Mutational analysis of a minibinder against ribosomal protein uL24

The starting design is a helical minibinder of 67 residues, modelled against the large ribosomal subunit protein uL24 of a Chitinophagales bacterium. All structures and effects on binding described here are inferred by computation, and none has been observed experimentally.

Target sequence: MKKKEIKVNRFKPKFHVKKNDMVEVIAGDDKGKKGRVIEVNYKTHRVMVEGVSIVSKHTRPNAQYPNGGIIKKEALFAISNVLLVNPSTGRGSRTGIKMENGKKQRIFREHPNKIKK

Starting design: SEEEERLRREFIRILRRGDEDEIARFLRDRLGYSDEHVRNALSYYRMLREFNVEGMAEQFADYHVNN

Folding the sequences together gives this model.
Amino acid sequence: MKKKEIKVNRFKPKFHVKKNDMVEVIAGDDKGKKGRVIEVNYKTHRVMVEGVSIVSKHTRPNAQYPNGGIIKKEALFAISNVLLVNPSTGRGSRTGIKMENGKKQRIFREHPNKIKK
Amino acid sequence: SEEEERLRREFIRILRRGDEDEIARFLRDRLGYSDEHVRNALSYYRMLREFNVEGMAEQFADYHVNN
């Protein structure tokens, strides 16, 4: 009797940014803004960045907001619209993967400061 | 390497003190950075402080010492 494959992929998709990263928005209305990643939604491929994409939400009365009203909060937006900020340039930059001691490490493709010995 | 780890720990202590002149001297004298590279690195350091990035000293040191 063959057991149904129930191996759930517990590995979350690896994105180019993660919570706590400094990122730059490279597209959309907030292009050029930089901020810290507050949240990554791995199911919808979206990100929430501090100070970016602030929206006003009309909130119907509920347990948390009994009278409802307008709430301002960072909205989730497409994770493809941000890049990890390169510490050498202060701008969003593409990254690659380097294996170090059996662990994957993000590495910037440009590191002008490390040409020296 | 063992030398890089000692340098990293020393830099972390400097970064936690928050004295930009001390940081600039470390970058220039110990890591060989040009004045332009020091300015760029300090600009990023200020950004990490502005957003209260968790583990900023460790992250900054890792990038500049180990990378």
């Amino acid at each position: 009797m063959k057991k149904k494959e129930i191996k759930v992929n517990r590995f979350k998709p690896k994105f180019h940014v993660k919570k706590n990263d400094m990122v730059e928005v490279i597209a959309g209305d907030d292009k050029g803004k930089k901020g810290r990643v507050i949240e990554v939604n791995y199911k919808t491929h979206r990100v929430m960045v501090e100070g970016v994409s602030i929206v006003s939400k009309h909130t119907r009365p509920n347990a948390q907001y009994p009278n409802g009203g307008i709430i301002k909060k960072e909205a989730l937006f497409a994770i493809s619209n941000v890049l990890l900020v390169n510490p050498s340039t202060g701008r969003g930059s593409r990254t690659g993967i380097k294996m170090e001691n059996g662990k994957k490490q993000r590495i910037f493709r440009e590191h002008p400061n490390k040409i020296k010995k | 390497s063992e030398e890089e780890e000692r340098l990293r720990r020393e830099f972390i202590r400097i970064l936690r003190r928050g004295d930009e002149d001390e940081i600039a001297r470390f970058l220039r004298d110990r890591l060989g950075y040009s004045d332009e590279h020091v300015r760029n690195a300090l600009s990023y350091y200020r950004m990490l402080r502005e957003f209260n990035v968790e583990g900023m000293a460790e992250q900054f040191a890792d990038y500049h010492v180990n990378n």

The binder lays its third helix across a surface of strands and loops. At one end, binder N40 hydrogen-bonds to the backbone of target S88, while Y44 rests on target V85 and P87. Further along, M47 and F51 gather around target M22, and the following loop brings V53 against target M22 and R36 and E54 against target N20. From the fourth helix, Y63 lies on target P87 and hydrogen-bonds to S88. Mutations always refer to the binder, and each mutant is compared with the working design, the best found up to that point.

1. F51->Y adds a hydroxyl to a ring that lies against target M22, G35, R36 and E50, at a position whose backbone hydrogen-bonds to R36. The result is a large predicted loss, with no reliable placement of the binder. The site may lack room for the hydroxyl, or a partner to compensate for burying it.

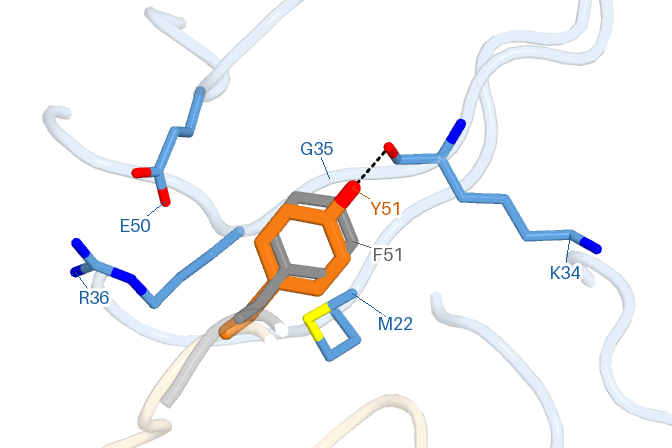
F51->Y beside target M22, K34, G35, R36 and E50, with the old side chain in gray, the new one in orange and target residues in blue. Dashes in these pictures mark polar contacts in a single prediction; the description keeps to bonds found in a majority of the models.

2. H37->S, F51->I and E54->K alter a histidine without steady contacts, the same phenylalanine, and a glutamate whose backbone hydrogen-bonds to target N20. Together they are predicted to be severely damaging, and the binding mode becomes uncertain. Branched isoleucine may be a poor substitute for a flat ring, although the other mutations could contribute.

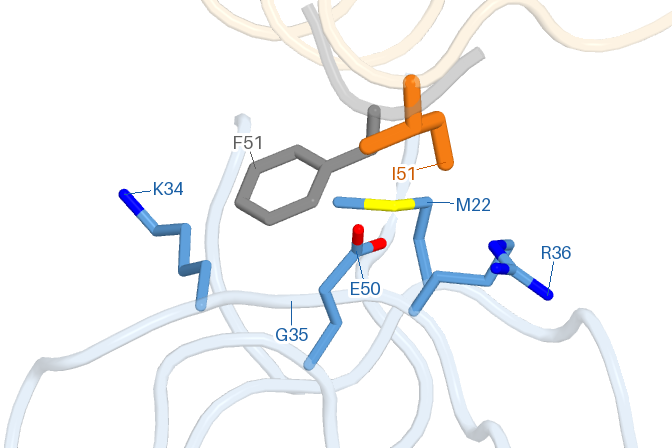
F51->I with target M22, K34, G35, R36 and E50.

3. Y44->F removes the hydroxyl from the ring on target V85 and P87, while F51->E and V53->Q make polar two side chains touching target M22 and R36. A large predicted loss follows, without a credible complex. Stripping the nonpolar cover from M22 is a plausible cause; the effect of Y44->F cannot be separated out.

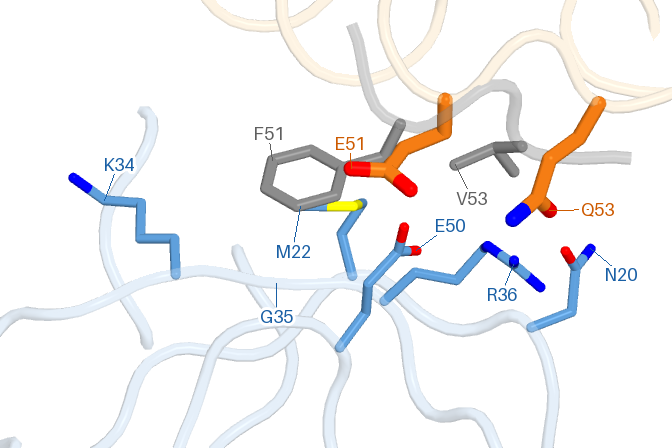
F51->E and V53->Q, laid onto the earlier pose, near target N20, M22, R36 and E50.

4. F11->L, Y33->K and H37->V replace residues that make no steady contact with the target. The combination is predicted to be advantageous and becomes the working design. L11 and K33 remain outside the interface, but V37 grazes target S88, and binder N40 now rests against that serine too. A closer fit to this loop may be responsible, though no single mutation can be credited.

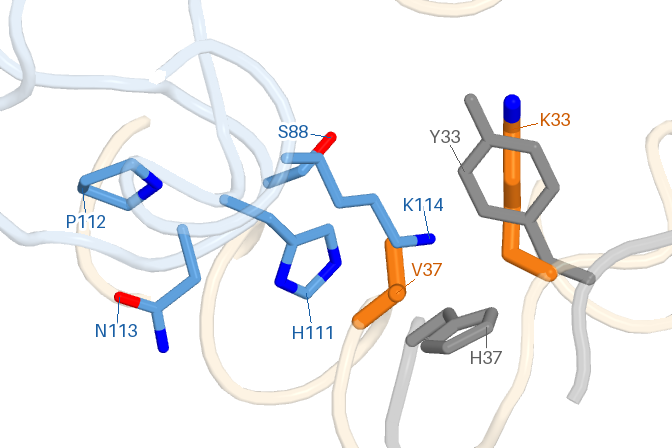
H37->V and Y33->K with target S88, H111, P112, N113 and K114.

5. A41->K enlarges a residue that just reaches target P87, and L48->A shortens one that brushes target M22. The pair is predicted to be highly damaging, leaving no dependable docking arrangement. Lysine may crowd the proline, or alanine may leave a gap behind the interface.

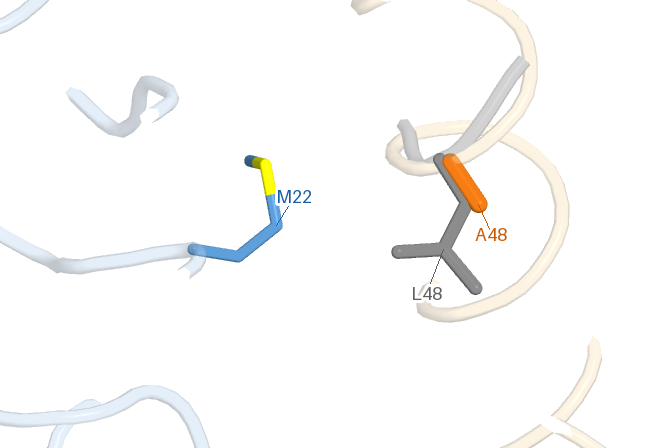
L48->A, superposed on the earlier pose, beside target M22.

6. L48->V makes a smaller change, on its own, at the same light contact with target M22. This too gives a large predicted loss and no trustworthy pose. So slight a contact hardly explains the result. Leucine may support neighbouring interface side chains or the helix itself, a role that neither valine nor alanine would fully reproduce.

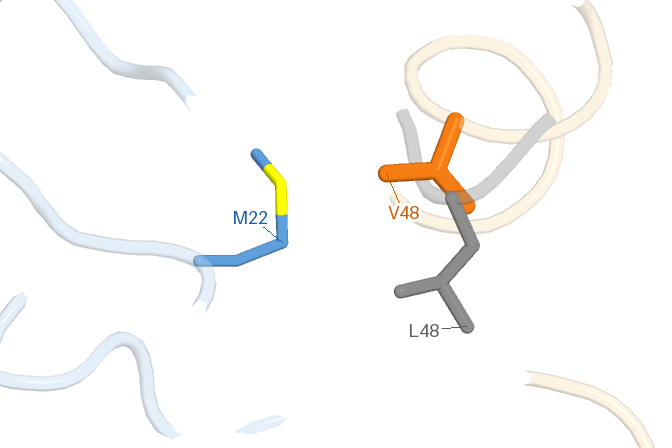
L48->V, superposed on the earlier pose, beside target M22.

7. V37->L lengthens the side chain grazing target S88. It is paired with Y63->V, replacing a tyrosine that in the working design hydrogen-bonds to target N86 and S88 and lies against P87, S88 and F108. The predicted loss is large, and the binder's position is unresolved. Valine has neither the reach nor the hydroxyl of tyrosine, which probably matters, although L37 may also fit poorly.

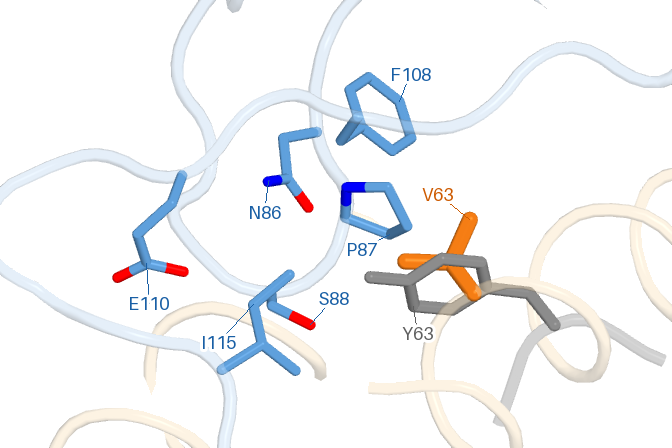
Y63->V with target N86, P87, S88 and F108.

8. Y44->N and M47->Y exchange the ring now spanning target M22, V85 and P87 and the methionine lying on target M22 and K34. The mutant is predicted to be severely damaging, with no convincing complex. Asparagine would cover little of the nonpolar patch, and a rigid ring at 47 may not fit where flexible methionine does.

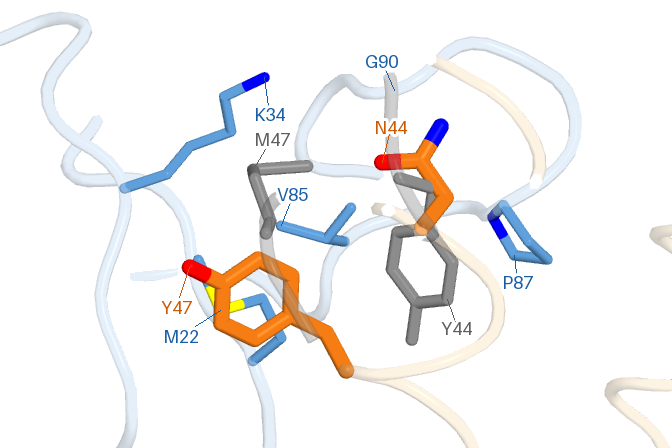
Y44->N and M47->Y with target M22, K34, V85 and P87.

9. F51->P and E54->L change the two residues whose backbones hydrogen-bond to target R36 and N20, respectively. The outcome is a large predicted loss, and no pose can be assigned with confidence. Proline removes the aromatic surface and may distort the helix, which could outweigh anything leucine does.

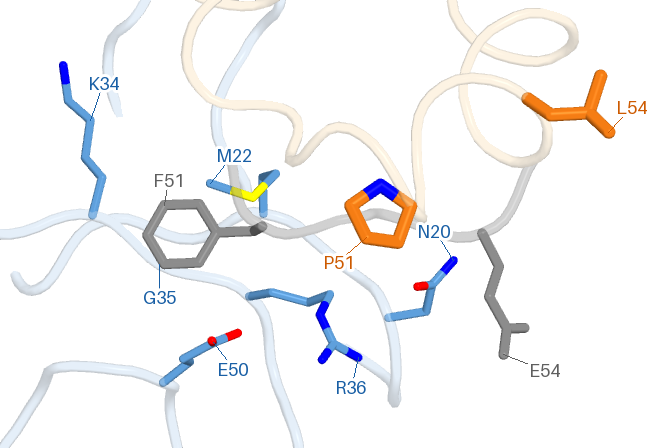
F51->P and E54->L, laid onto the earlier pose, near target N20, M22, G35 and R36.

10. Y44->P, M47->L and F51->H replace a row of third-helix side chains that all meet target M22. They are predicted to be very damaging, and the model finds no firm binding mode. Proline within the helix and a more polar ring at 51 are both likely liabilities, so little can be concluded about leucine at 47.

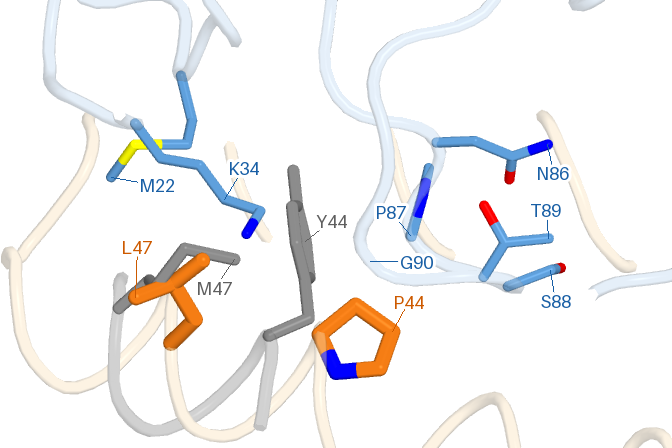
Y44->P and M47->L with target M22, K34 and the loop from N86 to G90.

11. N40->L replaces the amide that bonds to the target S88 backbone and touches T89; M47->E alters the contact with target M22 and K34; and Y63->G deletes the ring on target P87 and F108. A large predicted loss results, with the docking left uncertain. Hydrogen bonds to the loop are presumably forfeited, and any attraction between glutamate and K34 appears insufficient to compensate.

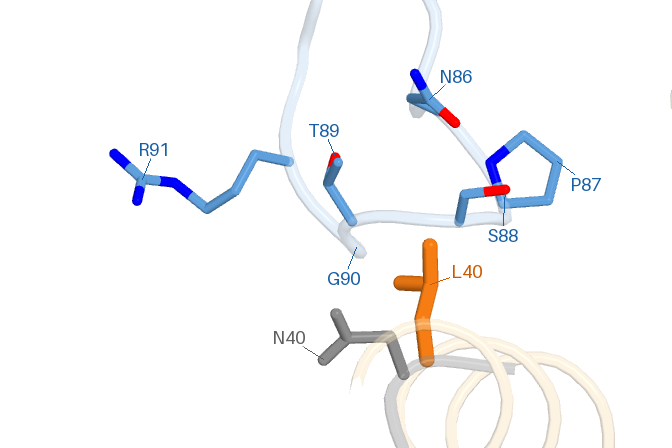
N40->L, placed on the earlier pose, beside the target segment from N86 to R91.

12. V53->T introduces a hydroxyl against target M22 and R36, and E54->G removes the side chain resting on target N20. These mutations are predicted to be strongly damaging and yield no reliable pose. Threonine is close to valine in shape, so its polarity may be at fault, or glycine may loosen the binder loop.

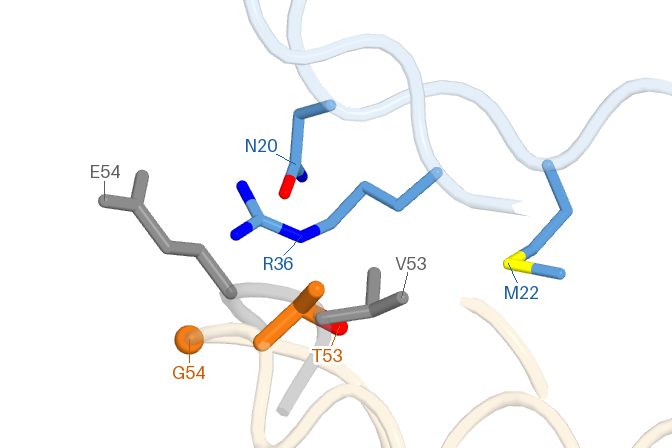
V53->T and E54->G, placed on the earlier pose, near target N20, M22 and R36.

13. V37->S and N40->D alter neighbours facing target S88, of which N40 bonds to its backbone. The predicted loss is again large, and no secure placement emerges. If the asparagine donates its hydrogen bond to a carbonyl, aspartate could not replace it, though serine's contribution remains unknown.

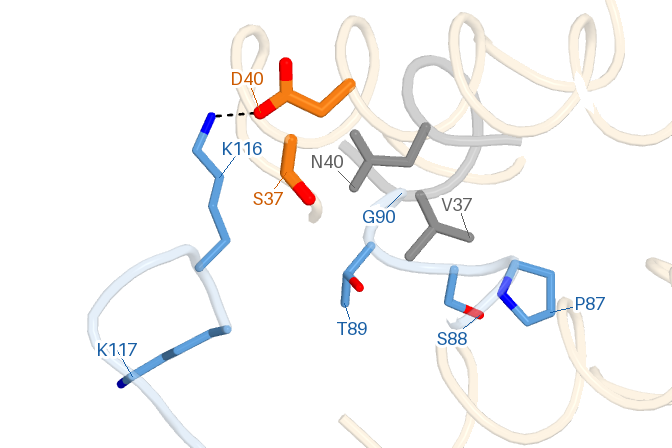
N40->D and V37->S with target P87, S88, T89 and G90.

14. Y44->V alone replaces the ring covering target M22, V85 and P87. It is predicted to be severely damaging, and the complex is no longer well defined. Hydrophobicity by itself seems insufficient here: valine is probably too short to span the patch, and is also less suited to a helix.

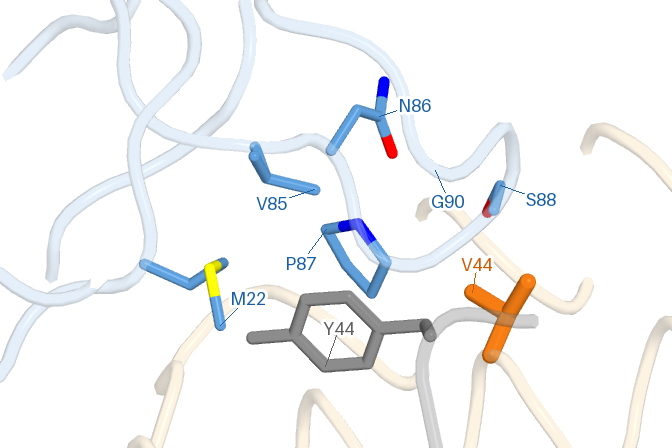
Y44->V with target M22, V85, P87 and S88.

15. E2->P and E4->R replace glutamates at the start of the first helix, neither in steady contact with the target. They bring a predicted gain and are carried forward in the working design. The new residues also stay clear of the target, so contacts do not explain the improvement. Proline often suits a helix's first turn, and an effect on the binder's own fold is possible.

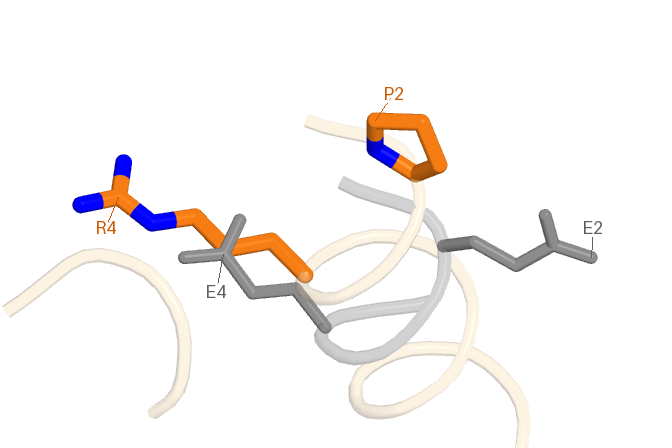
E4->R and E2->P, with no target residue near enough to be drawn.

16. H64->F changes a fourth-helix residue that lies against target P87 in the working design. The mutation is predicted to be advantageous and is retained. Phenylalanine keeps the same partner, so the benefit probably comes from setting a larger, less polar face against the proline ring.

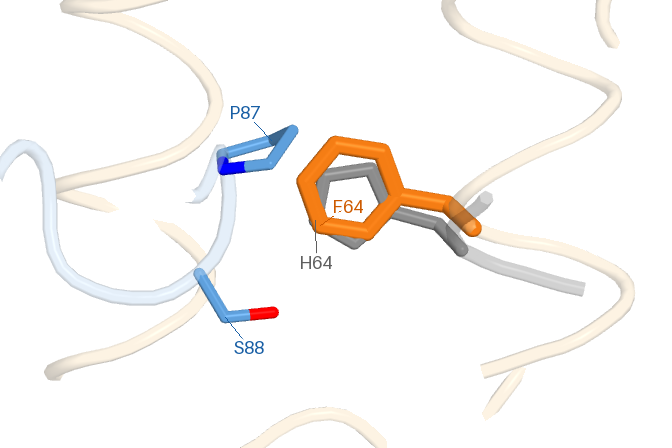
H64->F with target P87 and S88.

17. E36->R reverses the charge of a residue without steady contacts, while V53->D places an acid where valine meets target M22 and R36. The mutant shows a large predicted loss, and the binder shifts. Its new arginine skims target S88 and T89, but D53 holds no steady contact. Binder F51 reaches target N20 and leaves G35, Y44 loses target V85, and M47 loses target K34. Aspartate is probably unwelcome beside M22 despite the nearby target arginine, consistent with the other polar replacements at 53, although none was tested alone.

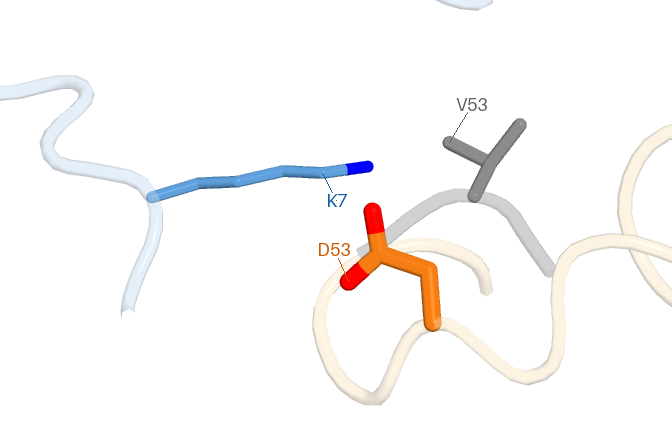
V53->D near target K7, with the old binder laid onto the new pose.

18. E36->W adds bulk at a position without steady contacts, while Y44->L and Y63->L replace the tyrosines that both rest on target P87. The combination is predicted to be highly damaging and gives no dependable pose. Leucine offers neither a flat ring nor the hydroxyl of Y63, which may explain the result, though tryptophan could also interfere.

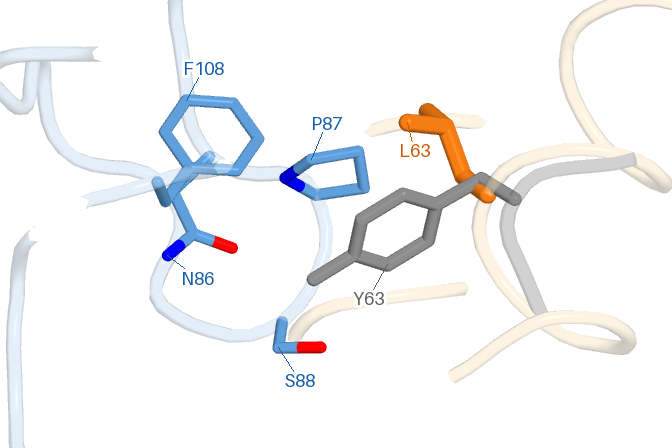
Y63->L, superposed on the earlier pose, with target N86, P87, S88 and F108.

The best design overall is mutant 16, which carries E2->P, E4->R, F11->L, Y33->K, H37->V and H64->F. It represents a large predicted gain over the start, and its interface is modelled with confidence.

Final design: SPERERLRRELIRILRRGDEDEIARFLRDRLGKSDEVVRNALSYYRMLREFNVEGMAEQFADYFVNN

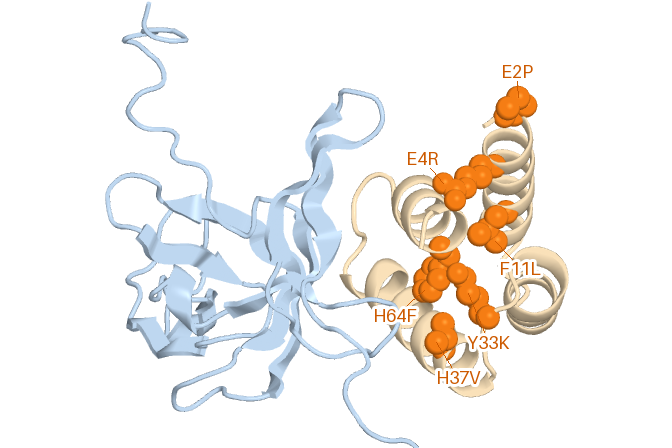
The final complex, with the target in pale blue, the binder in pale orange and side chains that differ from the start as orange spheres.

The predictions favor a binder that covers two adjoining parts of uL24. Around target M22 and R36, they favor nonpolar side chains: phenylalanine at binder position 51, methionine at 47 and valine at 53, with leucine at 48 in support and the backbones of 51 and 54 bonding to target R36 and N20. At the target loop from N86 to T89, they favor aromatic rings around P87, namely Y44, Y63 and F64, together with hydrogen bonds from N40 and Y63 and a compact V37 beside S88. The evidence is most direct at positions 44, 48, 51 and 64, which were each mutated alone. The changes to avoid, according to the predictions, are shortening the side chains at 44 or 48 and adding even a hydroxyl to F51, and, less certainly, placing polar groups at 53 or giving up the hydrogen bonds made by N40 and Y63.